# Designing a nanobody against a bacterial NIPSNAP domain-containing protein

The target is a bacterial NIPSNAP domain-containing protein: MISVHIRYEIDPEQTADFEEYGRRWIALINRFGGTHHGYFLPSEGDSDVAYAVFSFPSLAEYEQYRIDSTTDPECQEAFELARRTGCIKRYERRFLRPVL

The starting nanobody, numbered sequentially rather than by an antibody scheme: QVQLQESGGGLVQPGGSLRLSCAASGFTFKDDPDSWVRQAPGEGREWVSSIDIEDGDTYYADSVKGRFTIARDNVKNTLYLLMDSLKSDDTAVYYCAREEDIPFGISWGQGTQVTVSS

All structures and effects described here come from computation, and none from experiment.

1. What do I102Y and P103T do in the binder's CDR3 loop? Predicted affinity holds level, so the starting design remains the incumbent. Both original residues only graze the target. T103 now rests against target R83, while the larger Y102 finds no lasting partner.

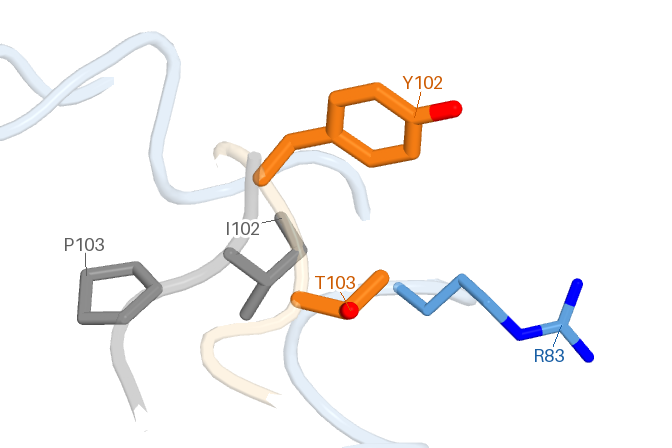
I102Y and P103T near target R83, with old side chains gray, new ones orange and target residues blue. These views use one predicted model apiece and draw its polar contacts as dashes; the text counts only contacts that most of the models share.

2. How does S50G fare with I102P? The predicted effect is neutral, and neither change is kept. Glycine gives up the serine's hydrogen bond to target E63, P102 brushes target I88, and binder E99 gains packing against target R66. The hydrogen bond appears dispensable in this setting.

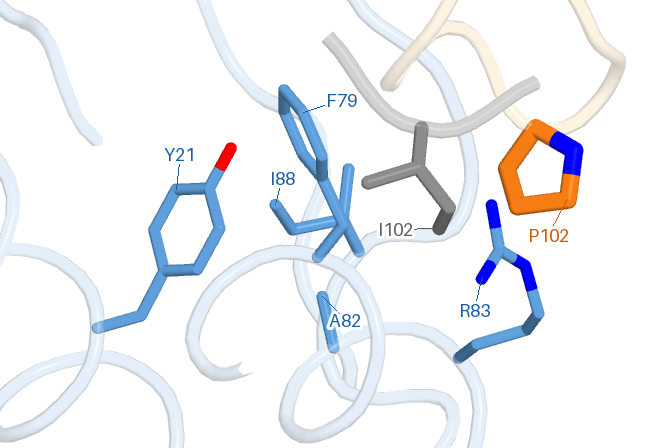
I102P with target Y21, F79, A82, R83 and I88.

3. What happens with Y59R and E99S? Predicted affinity falls sharply. In the incumbent, Y59 lies against target L59, while E99 forms salt bridges with target R66 and R93 and a hydrogen bond with target Y91. The new design cannot be placed reliably, so its contacts are unknown. Lost charge pairing is a plausible cause, though Y59R may contribute.

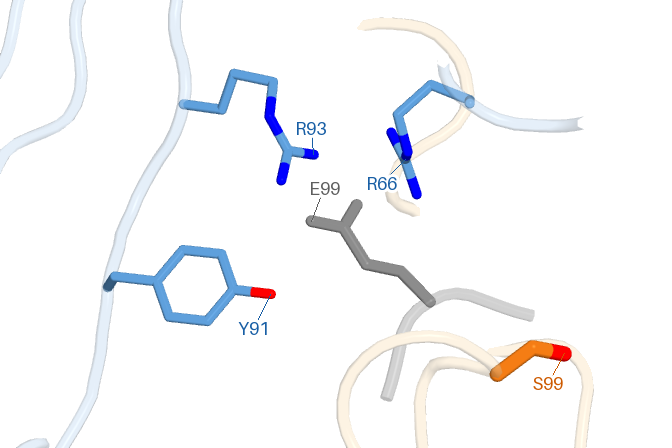
E99S with target R66, Y91 and R93.

4. Where do P33R and D101S lead? Predicted affinity rises, making this the new incumbent. P33 in CDR1 has no stable contact, whereas arginine reaches target E63 for a salt bridge and lies against target F95, despite the nearby positive charge of target R93. S101 only skims the surface. The binder also shifts, pairing its D31 with target R90 and its R45 with target I67. The arginine looks the likelier contributor, but is not tested alone.

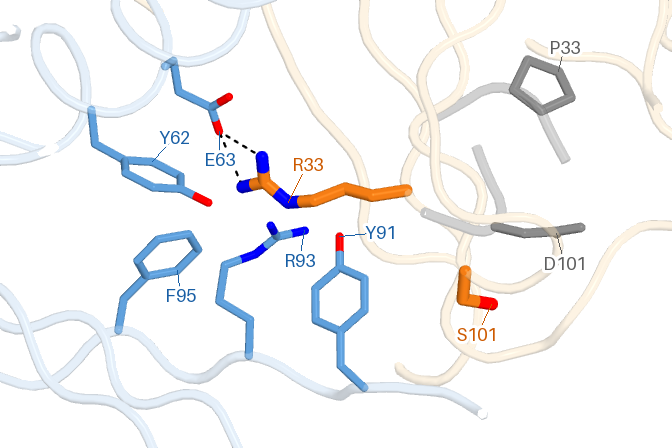
P33R and D101S with target Y62, E63, Y91, R93 and F95.

5. Do D31E and Y59F make a difference? The calculation has no clear preference, and the incumbent stays. Position 31 loses its salt bridge to target R90, but binder D32 gains one to target R93, perhaps compensating. F59 meets target L59 as tyrosine does, suggesting that this contact needs no hydroxyl.

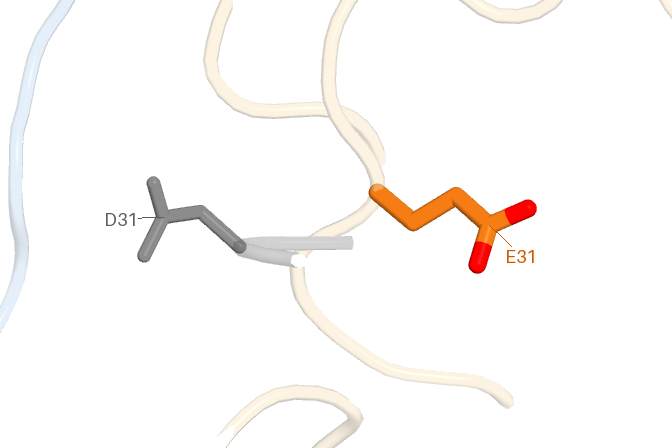
D31E, with no target residue close enough to draw.

6. What comes of I102V and I106L? The pair is predicted to stabilize the complex, and both carry forward. Position 102 stays peripheral. Position 106 trades target T70 for target R66 and I67, so leucine's different branching may suit this helix. Binder E99 also rearranges, hydrogen-bonding to target Y62 instead of Y91.

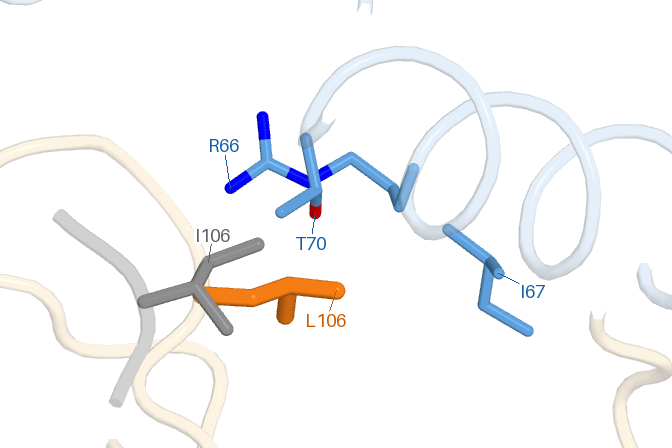
I106L with target R66, I67 and T70.

7. How about R33E, E99K, P103W and L106Q together? By the model, this design is much less likely to bind. In a shifted pose, E33 pairs with target R66 and R93 but sits near the acidic target E63. K99 loses the salt bridges to those arginines and brings positive charge beside target R66. Q106 moves to target T70, and W103 holds nothing. Charge repulsion is a reasonable suspect.

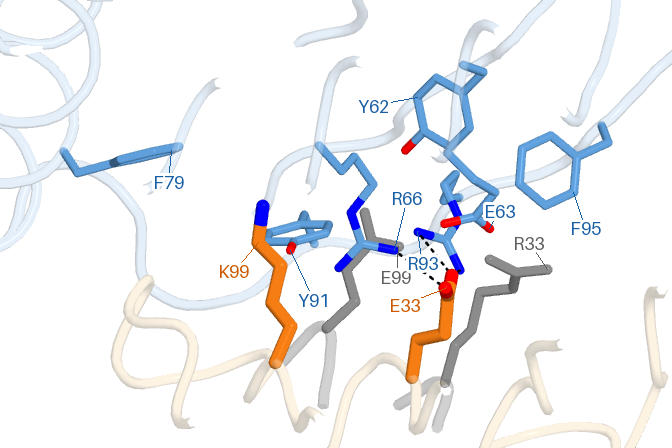
R33E and E99K amid target residues including E63, R66 and R93.

8. What if both positions become uncharged, through R33I and E99Q? The predicted effect is strongly negative. I33 still touches target F95, and Q99 hydrogen-bonds to target R66 and Y91, but both positions lose their salt bridges. Packing and neutral hydrogen bonds seem to be poor substitutes here.

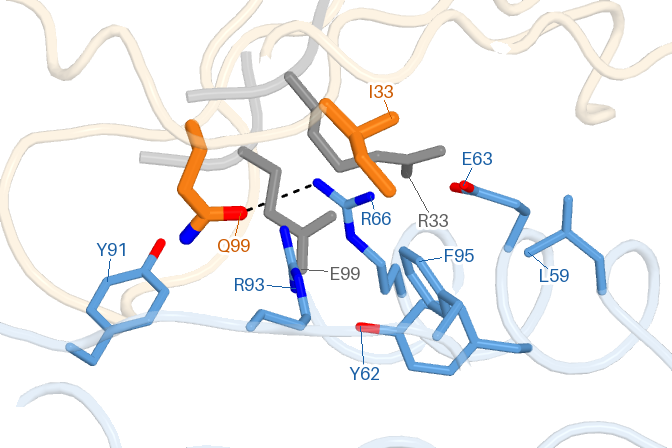
R33I and E99Q amid target residues including E63, R66, Y91, R93 and F95.

9. What follows from D52F, D57S, S101D and G105P? The calculation favors them, and all four enter the incumbent. Where D52 has no regular partner, F52 covers target L59 and F95, a hydrophobic patch suited to an aromatic ring. P105 settles against target F79, which glycine hardly reaches. S57 stays free, and restoring D101 gives up a backbone hydrogen bond to target Y91. Meanwhile, binder K30 engages target Y91 and binder D32 pairs with target R93. The added nonpolar packing may explain the gain, though no single change can be credited.

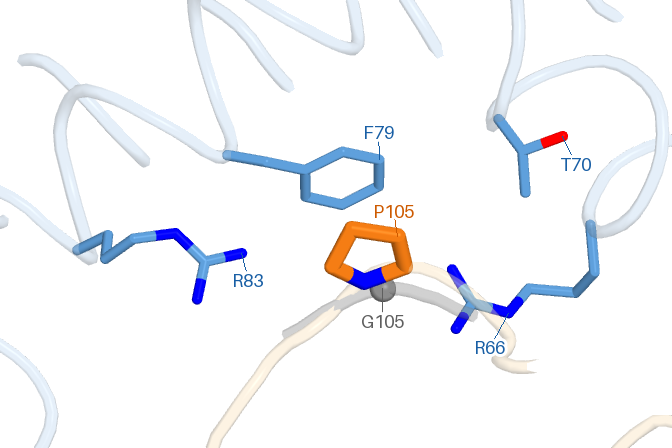
G105P with target R66, T70, F79 and R83.

10. How does the complex respond to R33V, E100D, D101S and P103T? Predicted affinity falls. Short, neutral V33 loses the salt bridge to target E63 and the packing against target F95. D100 lacks the backbone hydrogen bond that E100 makes to target Y91. Either loss could matter, while positions 101 and 103 make little contact before or after.

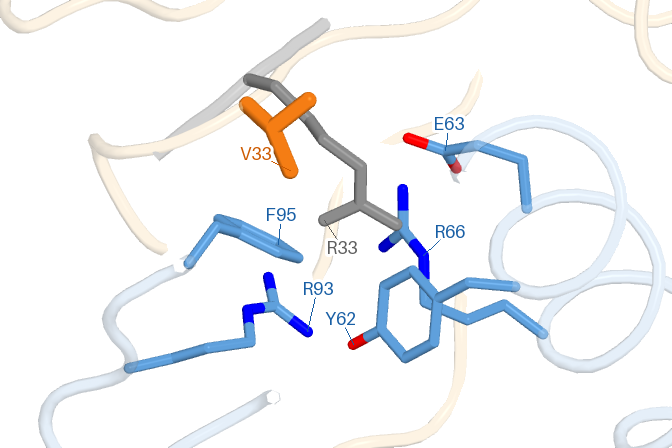
R33V with target Y62, E63, R66, R93 and F95.

11. And R33A with P105M? This pair is predicted to destabilize the complex. M105 keeps proline's contact with target F79, but A33 retains none of arginine's interactions. That points toward position 33, although losing proline's rigidity could also count.

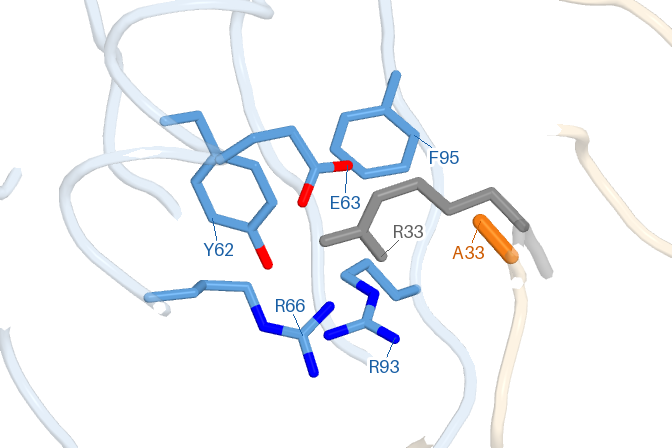
R33A with target Y62, E63, R66, R93 and F95.

12. What is the effect of R33H, S50R, V102L and L106K? The calculation strongly disfavors them. H33 lets go of target E63, while R50 and K106 both form salt bridges to it, and L102 remains marginal. Leucine's packing at 106 against target R66 and I67 disappears, as do the contacts of binder K30 with target Y91 and binder W108 with target T70. Extra salt bridges apparently cannot offset these losses.

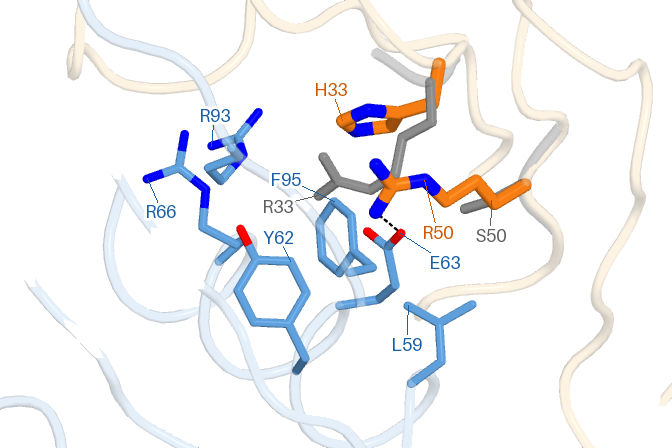
R33H and S50R amid target residues including E63, R93 and F95.

13. Where do D32Y, E100D, F104H and P105G leave the binder? It is less likely to bind, by the model. Y32 loses the salt bridge to target R93, while D100 gains one to target R83. H104 keeps target F79 but leaves target I88 and Y91 for target Y21, W25 and Y65. G105 swaps packing against target F79 for a backbone hydrogen bond to target R66. With so many trades, the contacts give no clear explanation.

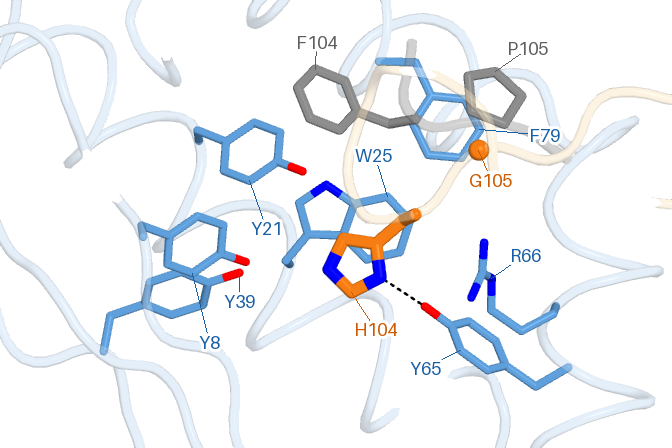
F104H and P105G amid target residues including Y21, W25, Y65, R66 and F79.

14. What do S35G and F52L bring? Predicted affinity falls steeply. L52 loses target L59 and only brushes target F95, suggesting that leucine cannot span the patch as phenylalanine does. S35 has little target contact to lose, but glycine might loosen the binder's own structure.

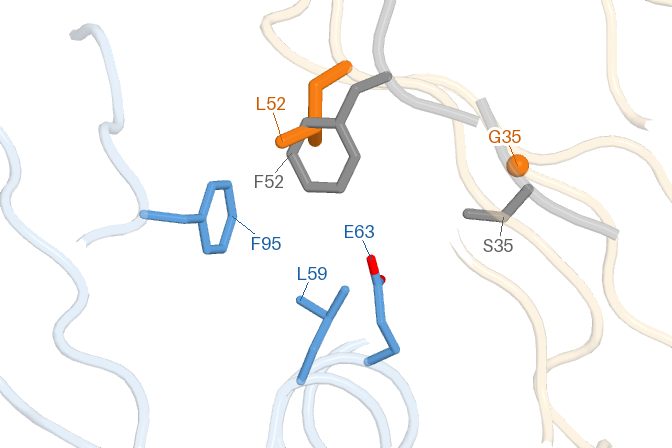
S35G and F52L with target L59, E63 and F95.

15. How do F52H and L106I compare with the incumbent? Their predicted effect is negative. H52 keeps target F95 but not L59, and I106 keeps target R66 but not I67. Binder K30 and S50 also lose hydrogen bonds. The smaller, polar ring and the altered branching may both cover hydrophobic surface less well.

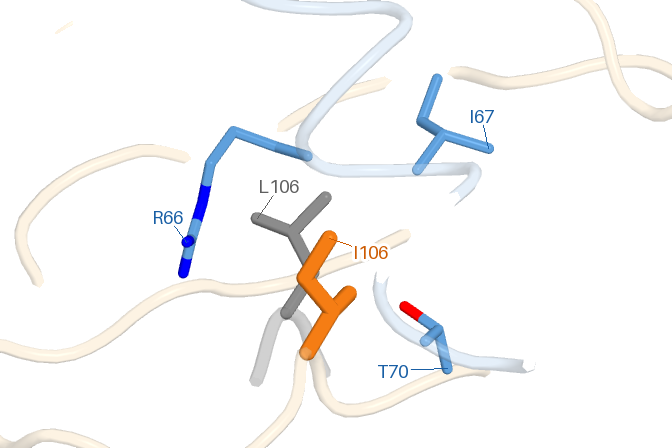
L106I with target R66, I67 and T70.

16. What results from K30P, R33W, D101S and P103T? They are predicted to destabilize the complex greatly. P30 loses lysine's packing and hydrogen bond with target Y91. W33 spreads across target Y62, E63, R66, R93 and F95, but offers target E63 a hydrogen bond in place of a salt bridge. S101 and T103 make little or no contact. Broader packing seems not to make up for the lost interactions.

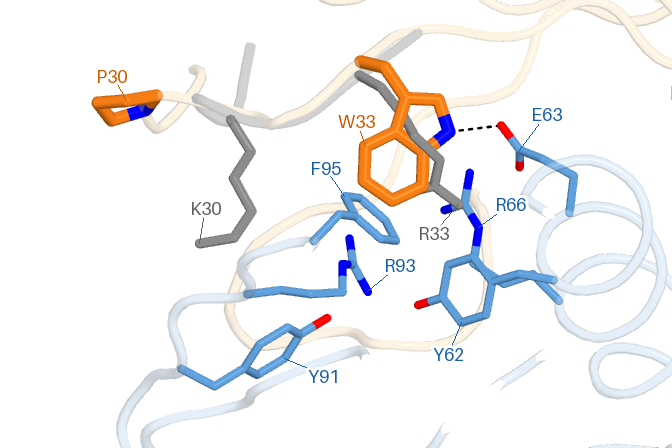
K30P and R33W amid target residues including E63, Y91 and F95.

The best overall is design 9, which carries P33R, D52F, D57S, I102V, G105P and I106L. Its interface is modelled with confidence, and its predicted affinity is far above that of the start: QVQLQESGGGLVQPGGSLRLSCAASGFTFKDDRDSWVRQAPGEGREWVSSIFIEDGSTYYADSVKGRFTIARDNVKNTLYLLMDSLKSDDTAVYYCAREEDVPFPLSWGQGTQVTVSS

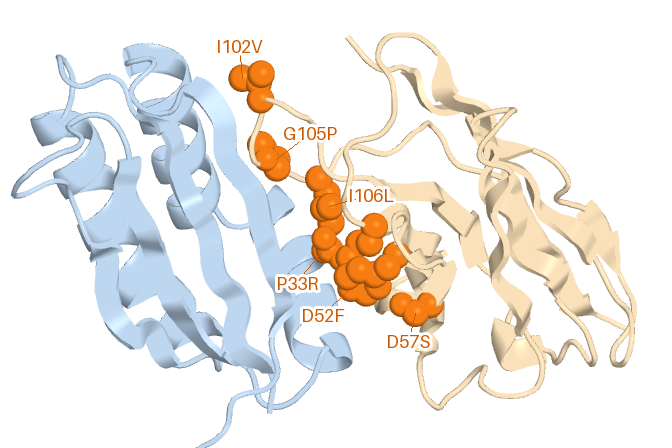
The final complex, with the target pale blue, the binder pale orange and side chains that differ from the start as orange spheres.

For this target, the predictions favor matched charges surrounded by hydrophobic packing. The binder's R33 pairs with target E63, its E99 with target R66 and R93, and its D32 with target R93. Every design that replaces R33 or E99 is disfavored, though always alongside other changes.

Around these charges, the predictions favor phenylalanine at binder 52 across target L59 and F95, leucine at 106 against target R66 and I67, and nonpolar F104 and P105 on target F79. Binder K30 and the backbone of E100 hydrogen-bond to target Y91. The binder's framework residues V37, W47 and W108 cover the helix around target I67, but are never varied. Binder position 102 appears tolerant, and 59 accepts tyrosine or phenylalanine.

The predictions argue against neutralizing or reversing the binder's charges at 33 and 99, shrinking the side chain at 52, or making 106 polar, even when new contacts appear in exchange.